Q: What is the starting design, and how does it sit on its target, a Maf-like protein from Tylenchina?

Target: MGGTTDPFDIIIACDTVVVIDNEIIGKPKDADDALSILSRLNNRWHSVFSGVTLIDSKNTIEKFHVETKVKFGDIPAEMFQEYIKSGECFNRAGAYGIQHKAAAFVESINGCYSNIVGIPIYEVVKCMRKLLLIKK

Starting minibinder: HPLTRRELARQMMKDMGDLGNRKAAIIRPLPRNKNGEPEVDLEVIPDDDDDDDNERIRRAIFKFLQ

Folding the sequences together gives this model.
Amino acid sequence: MGGTTDPFDIIIACDTVVVIDNEIIGKPKDADDALSILSRLNNRWHSVFSGVTLIDSKNTIEKFHVETKVKFGDIPAEMFQEYIKSGECFNRAGAYGIQHKAAAFVESINGCYSNIVGIPIYEVVKCMRKLLLIKK
Amino acid sequence: HPLTRRELARQMMKDMGDLGNRKAAIIRPLPRNKNGEPEVDLEVIPDDDDDDDNERIRRAIFKFLQ
């Protein structure tokens, strides 16, 4: 039945943080801070948490979080310096983004890769399928 | 009066603060394409730090809804 201008949609919002020692690691303030952050993650496991909210056009709200554990290998400080010089560390939680040059730092992942990138696609799609069934 | 969908998505992103990496989008299911495959319209809500990620999100959502 036509006549509406408001088709069904789903809003997705994600907030992805890096956690080590039960502390949220923010974005680096400068190059020295970036080196300090990367050195703190070095040769250790840390967690990446995404908080996810989905709201459909019928105002059904779904909220969840996803944790992925990430291990940095034992990375020489010179490699961190080169990464920082590239500028890729800035404006990123934990001073790194796995999708580019910092992939070389990551020894192991336990969980969802796309969660580390910034959106846990598997769980988001699973939630969207649930919302689409409720629409019906 | 209620927020538009874009206004709501922006407000959700603003409420998250600056410690983490933020992403938001509006997804609208479309009729199946001529090959019988699911199709969506994706509207990414801009944030200064994620231009490269917008295209990745679009591709990922499109493929996963097939």

A: All structures and outcomes here are computed, not measured. The binder's first strand pairs with the target strand around Ile10 to Thr16. Its first helix lies against target Ile11 and Ala13, and its tail reaches target Ile121 and Met128.

Q: What does p.Pro29Lys do to the binder?

A: Predicted affinity is higher. Proline, in the pairing strand, rests against target Phe8, whereas lysine makes a backbone hydrogen bond with it. Gaining the amide hydrogen that proline lacks probably extends the pairing. This mutant becomes the current lead.

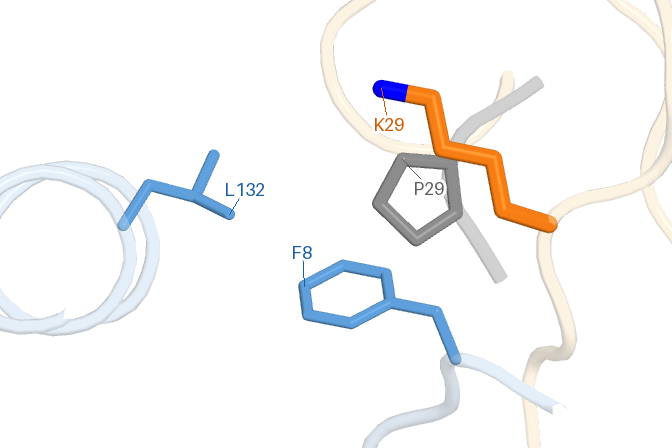
The p.Pro29Lys site with target Phe8 and Leu132, with old side chains gray, new ones orange and target residues blue in the close-ups. Here and below, any dashes link polar atoms that lie close in one sampled model; the text goes by what most predictions agree on, which may be fewer bonds.

Q: And p.Ile27Val, p.Asn54Asp and p.Phe64Tyr together?

A: The score is about level, so the current lead stays. Val27 preserves the backbone bond to target Ile10. In the tail, Asp54 only grazes target Ile119, and Tyr64 keeps target Ile10 and Met128 but loses Phe8 and Asp9.

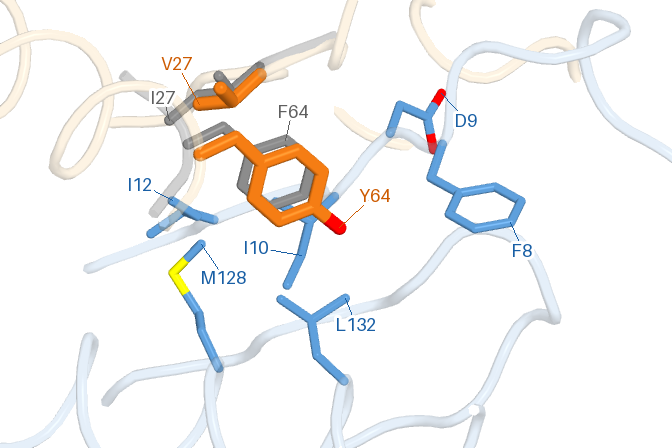
The p.Phe64Tyr and p.Ile27Val sites with target Ile10, Ile12 and Met128.

Q: What about p.Leu19Glu, in the loop before the strand?

A: Predicted affinity hardly moves. Glutamate loses target Gly26 but still meets Ile24, suggesting this position can accept a charge.

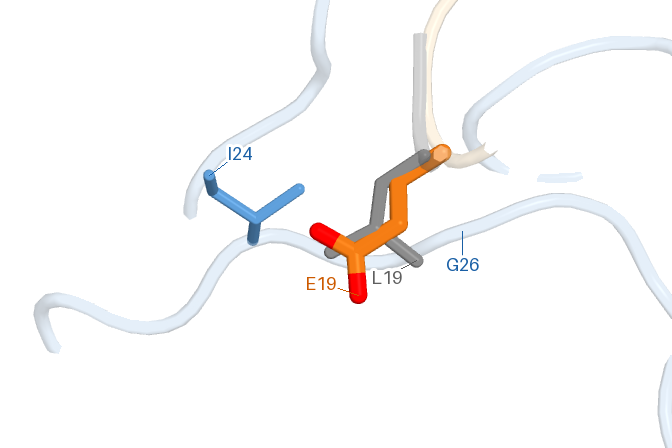
The p.Leu19Glu site with target Ile24 and Gly26.

Q: How does p.Asn21Pro fare?

A: It is predicted to bind worse. The backbone bond to target Thr16 survives, but asparagine's hydrogen bond to the target Ala93 backbone gives way to nonpolar contact with Ala93 and Lys27. A polar side chain seems to suit this spot better.

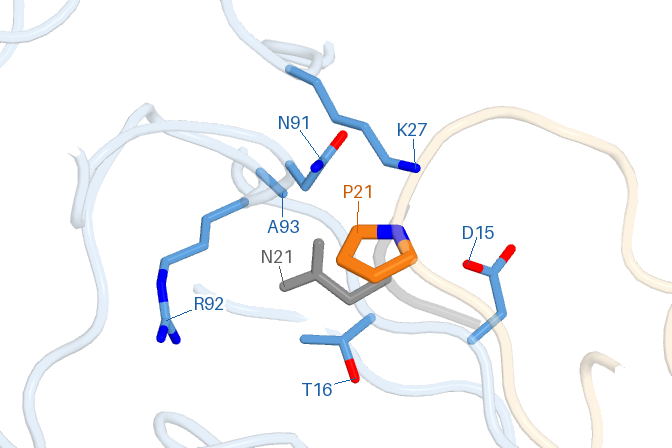
The p.Asn21Pro site with target Thr16, Lys27 and Ala93.

Q: What comes of p.Met16Leu with p.Asp52Glu?

A: Predicted affinity is far lower. In the helix, Met16 touches target Ala13, Cys14 and Asp15, while leucine here retains only Asp15. Glu52, in a loop, merely brushes target His100. Neither substitution can be blamed individually.

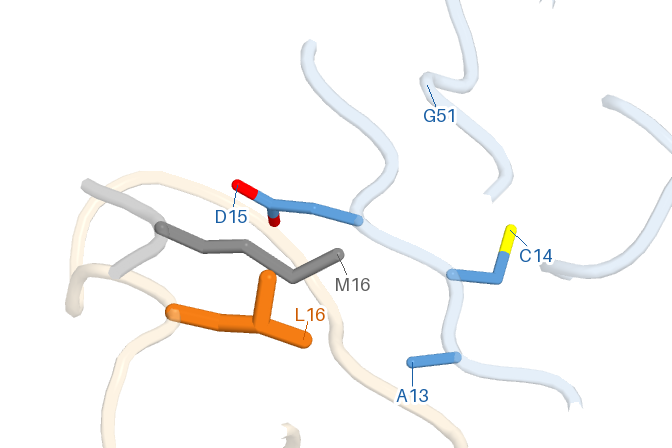
The p.Met16Leu site with target Ala13, Cys14 and Asp15.

Q: And the helix pair p.Arg5Val and p.Ala9Arg?

A: The score is essentially unchanged. Valine gives up Arg5's salt bridge to target Asp9 and its hydrogen bonds to target Ile55, Asp56 and Asn59. Arg9 forms a salt bridge with target Asp6, which may compensate.

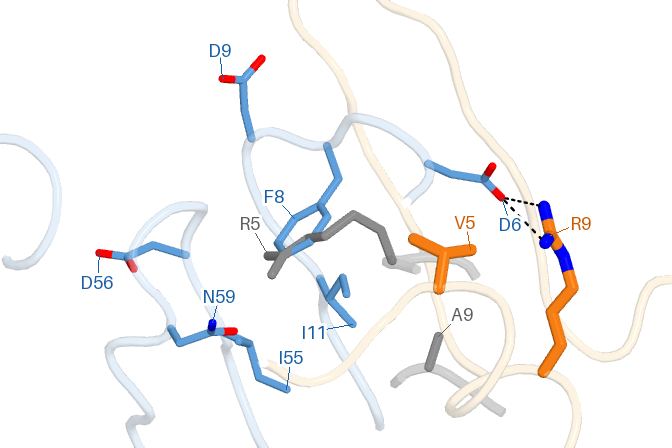
The p.Arg5Val and p.Ala9Arg sites with target Asp6, Asp9 and Ile55.

Q: What happens with p.Arg22Phe?

A: Predicted affinity stays similar. This strand residue trades contact with target Asp15 for Ala13, so its positive charge appears dispensable.

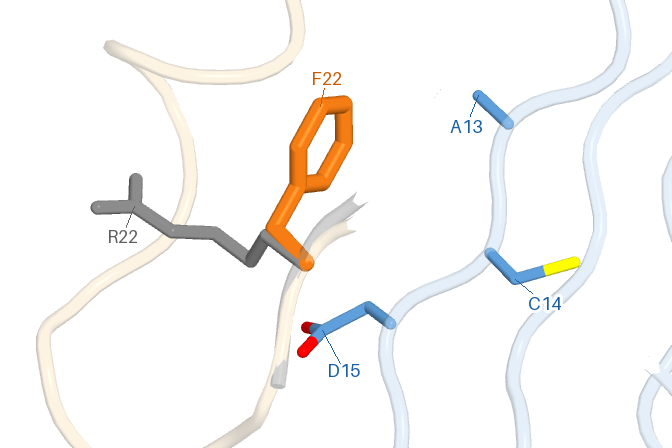
The p.Arg22Phe site with target Ala13, Cys14 and Asp15.

Q: What of p.Met16Leu, p.Ile27Phe and p.Arg58Phe combined?

A: This mutant is superior by the score and becomes the current lead. Leu16 now keeps methionine's contacts and adds target Gly51. Phe27 retains the backbone bond to target Ile10 while reaching Ile12 and Met128. Phe58, like the arginine it replaces, lies against target Ile121. Fuller hydrophobic burial is a plausible cause, though this mutant cannot apportion the credit.

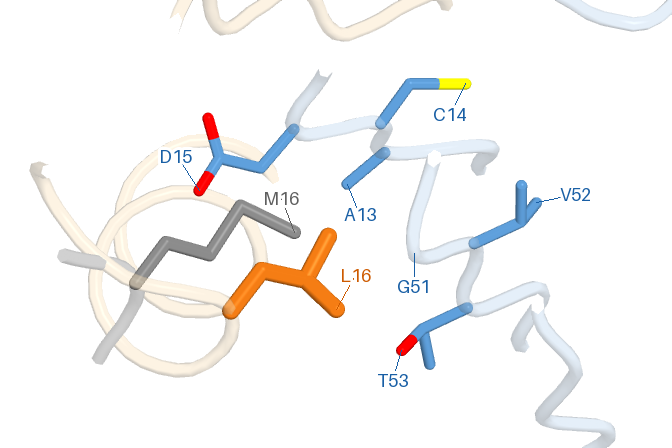
The p.Met16Leu site with target Ala13, Cys14, Asp15 and Gly51.

Q: How about p.Asp52Glu alone?

A: Predicted binding is about the same. The longer side chain turns a glancing contact with target His100 into a hydrogen bond, without evident benefit. Both substitutions from the earlier pair with Leu16 are thus tolerated in another setting, leaving that large drop unexplained.

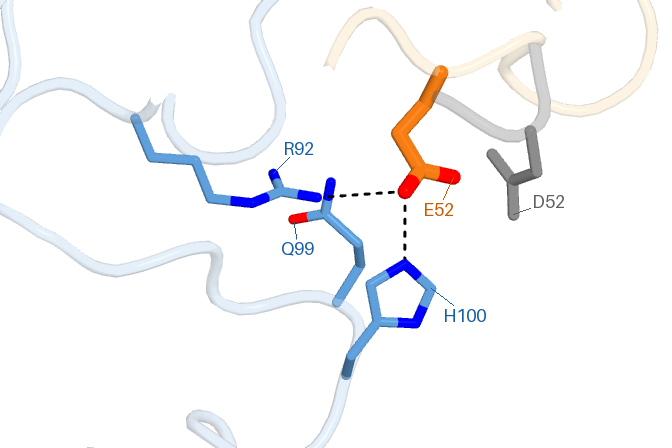
The p.Asp52Glu site with target Arg92, Gln99 and His100.

Q: And p.Leu3Ile with p.Ala24Leu?

A: The pair is inferior by the score. Position 3 goes from skimming target Met1 to no stable contact. Leu24 touches target Ala13 as alanine does, but binder Leu16 loses that residue, and binder Arg5 loses target Asp9 and Ile11. Extra bulk in the strand may crowd the helix.

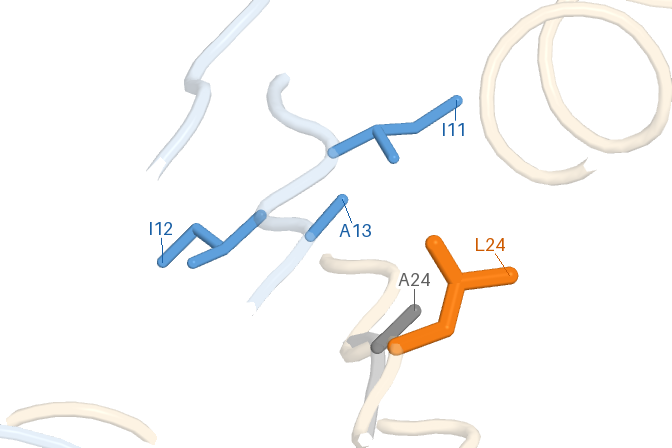
The p.Ala24Leu site with target Ile11, Ile12 and Ala13.

Q: What do p.Met13Leu and p.Phe58Met do?

A: They leave predicted affinity roughly where it is. Leu13, in the helix, sits more firmly against target Ala13, and Met58 takes over the contact with target Ile121, so a ring there seems optional.

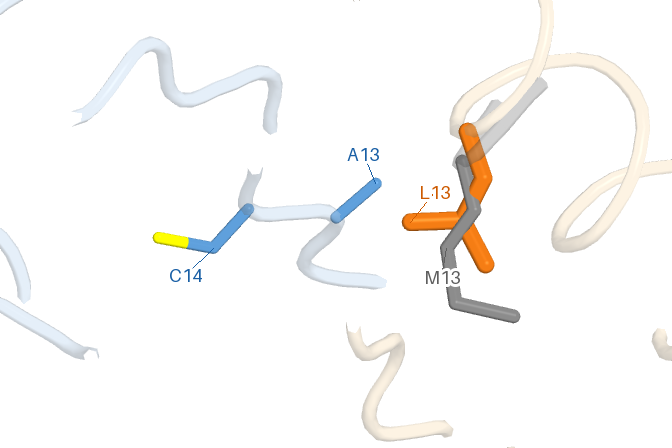
The p.Met13Leu site with target Ala13 and Cys14.

Q: What about p.Asn21His, p.Ala24Trp and p.Phe58Tyr?

A: This mutant is predicted to bind much worse. Histidine keeps the backbone bond to target Thr16 but loses asparagine's hydrogen bonds to the target Asn91 and Ala93 backbone. Trp24 and Tyr58 still meet target Ala13 and Ile121, respectively. The lost bonds and tryptophan's bulk are both suspects.

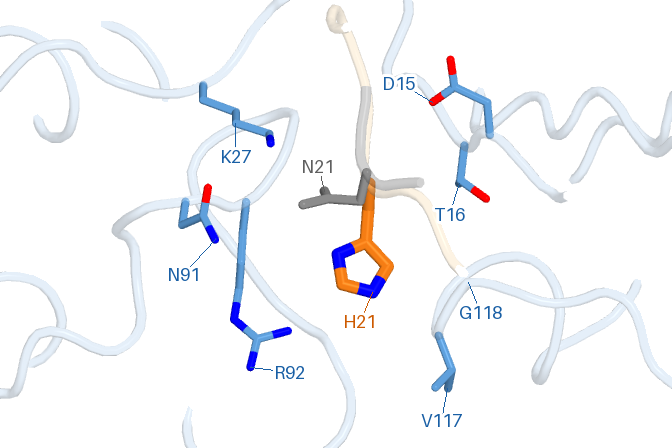
The p.Asn21His site with target Thr16, Asn91 and Arg92.

Q: How do p.Pro46Ala and p.Asn54Asp fare?

A: Predicted affinity is higher, making this the current lead. Position 46, in the second strand, has no lasting target contact either way. Asp54 settles against target Ile119, which asparagine only grazes, and binder Arg5 shifts from target Asp9 and Ile11 toward Asp6, Pro7 and Phe8. These contacts do not clearly explain the gain.

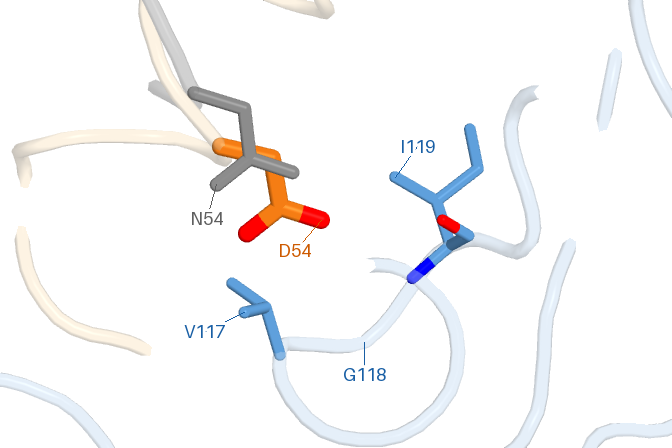
The p.Asn54Asp site with target Val117, Gly118 and Ile119.

Q: And p.Ile61Arg with p.Phe64Pro, in the tail?

A: The mutant is far inferior by the score. Both original residues touch target Met128, and Phe64 also meets target Asp9 and Ile10. Neither replacement holds any contact, and binder Leu65 loses target Arg129 and Leu132. A charge and a proline together probably dislodge the tail from this largely hydrophobic surface.

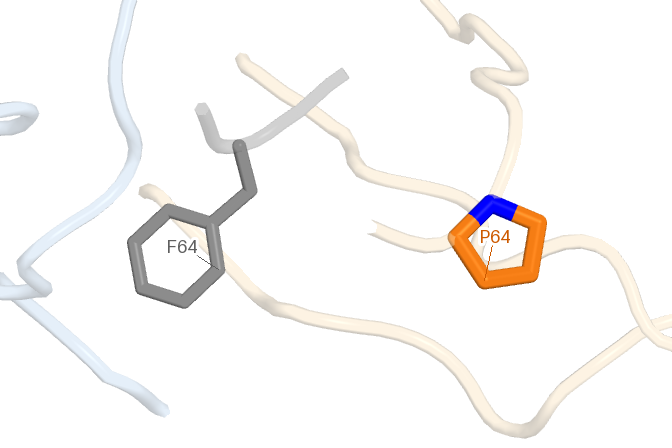
The p.Phe64Pro site, with the old binder overlaid on the new pose and no target residue near enough to draw.

Q: What does p.Arg22Ala do?

A: It makes little difference to predicted affinity. Alanine still touches target Asp15, again suggesting that this side chain matters little.

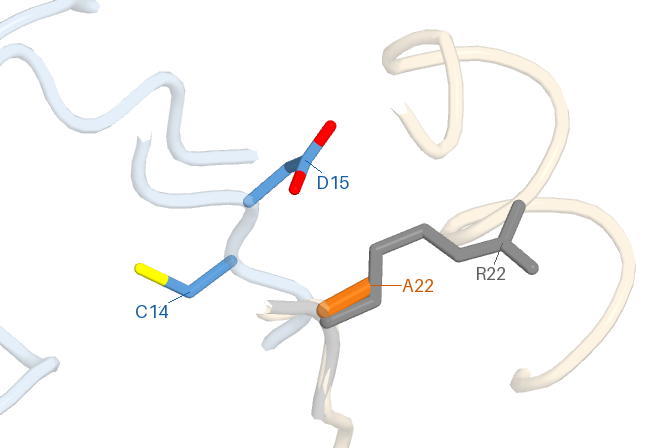
The p.Arg22Ala site with target Cys14 and Asp15.

Q: What of p.Leu16Met, p.Phe27Ile and p.Ile61Leu?

A: Predicted affinity is lower. Met16 loses target Gly51, and Ile27 loses target Ile12 and a backbone bond to Asp9. Leu61 adds target Ile12 and Val124, apparently without making up the difference.

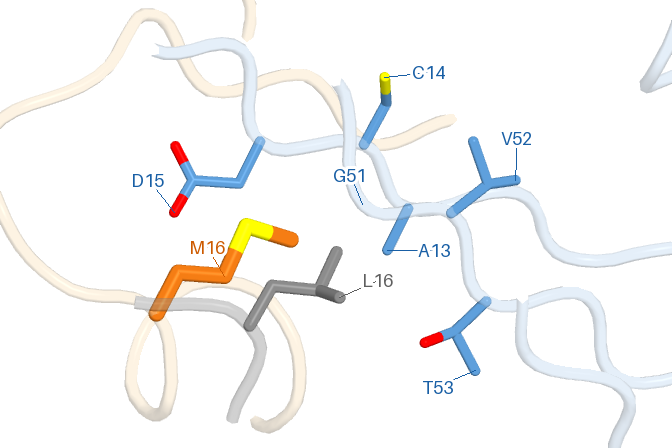
The p.Leu16Met site with target Ala13, Asp15 and Gly51.

Q: How about p.Asp52Glu with p.Phe64Trp?

A: The score is comparable. Position 52 stays clear of the target. Tryptophan keeps phenylalanine's contacts, reaches target Leu132 and hydrogen-bonds to target Asp9, so a larger ring appears to fit without helping.

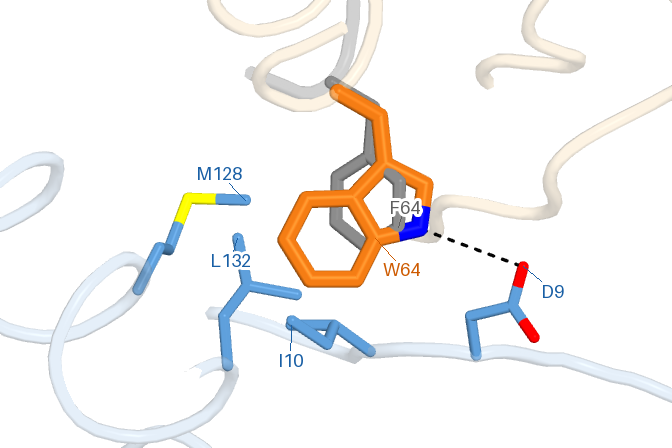
The p.Phe64Trp site with target Asp9, Ile10, Met128 and Leu132.

Q: And p.Leu16Met, p.Phe27Ile and p.Asp54Asn?

A: The combination is predicted to bind worse. Asn54 keeps target Ile119, but Met16 again loses target Gly51, and Ile27 loses target Ile12 and the Asp9 backbone bond.

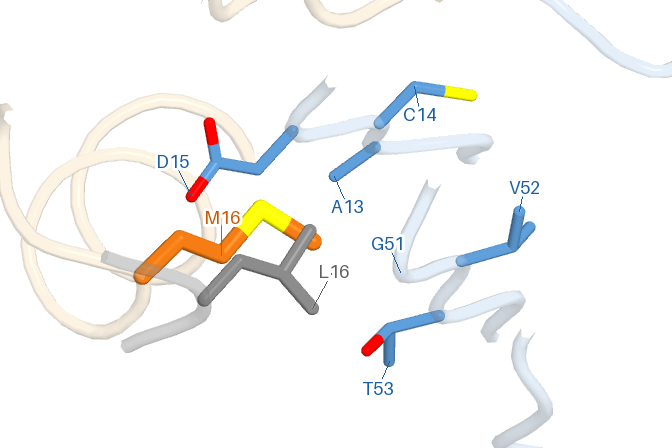
The p.Leu16Met site with target Cys14, Asp15 and Gly51.

Q: What does p.Phe27Ile do by itself?

A: It is inferior by the score. The backbone bond to target Ile10 remains, but the one to Asp9 and the contact with Ile12 disappear, while binder Arg5 swings back to target Asp9. This isolates a preference for phenylalanine, perhaps because its ring fills the space beside target Ile12 and steadies the strand.

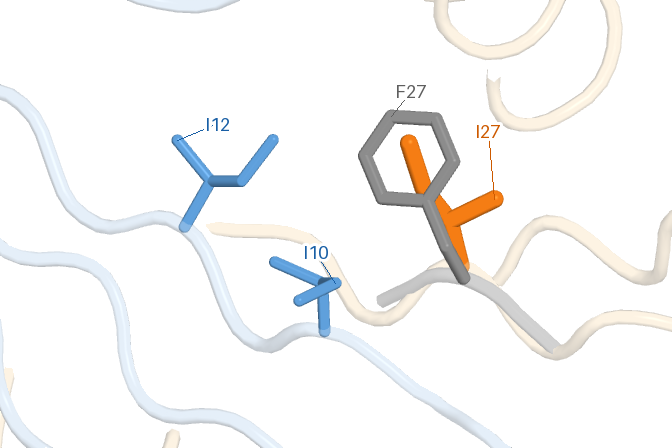
The p.Phe27Ile site with target Ile10 and Ile12.

Q: Which design is best overall?

A: The current lead, carrying p.Met16Leu, p.Ile27Phe, p.Pro29Lys, p.Pro46Ala, p.Asn54Asp and p.Arg58Phe. It is predicted to bind far better than the start, with a confidently modelled interface.

Final minibinder: HPLTRRELARQMMKDLGDLGNRKAAIFRKLPRNKNGEPEVDLEVIADDDDDDDDERIFRAIFKFLQ

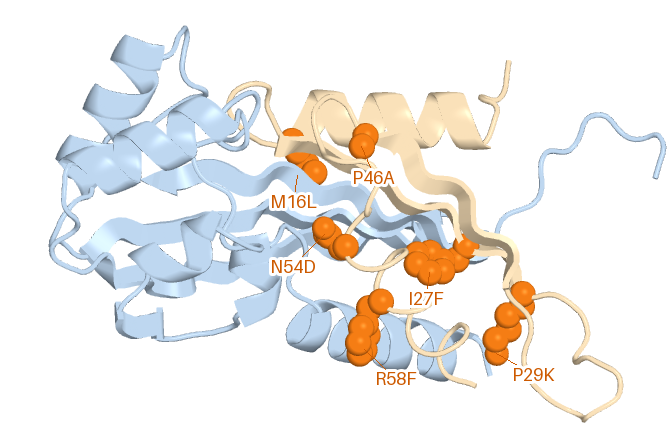
The final complex, with the target pale blue, the binder pale orange and the changed side chains as orange spheres.

Q: What does this target want from a binder?

A: The predictions favor a strand, binder positions 21 to 29, pairing along the target backbone from Asp9 to Thr16. Within it they favor Asn21 for hydrogen bonds to the target's Asn91 and Ala93 backbone, Phe27 against target Ile12, and a residue with a free backbone amide, such as lysine, at 29. A small residue at 24 looks safest, although larger ones appear only in combinations.

Hydrophobic side chains flank that strand in the best model. Binder Met12 and Leu16 cover the surface around target Ala13, while binder Phe58, Ile61, an aromatic at 64 and Leu65 cover the helical surface from target Ile121 to Leu132. Binder positions 19 and 22 look permissive, and added contacts at 52 bring no predicted gain.

The predictions argue against proline at 21 or 29, isoleucine at 27, bulky rings at 21 and 24 together, and trading the tail's hydrophobic anchors for charge and proline.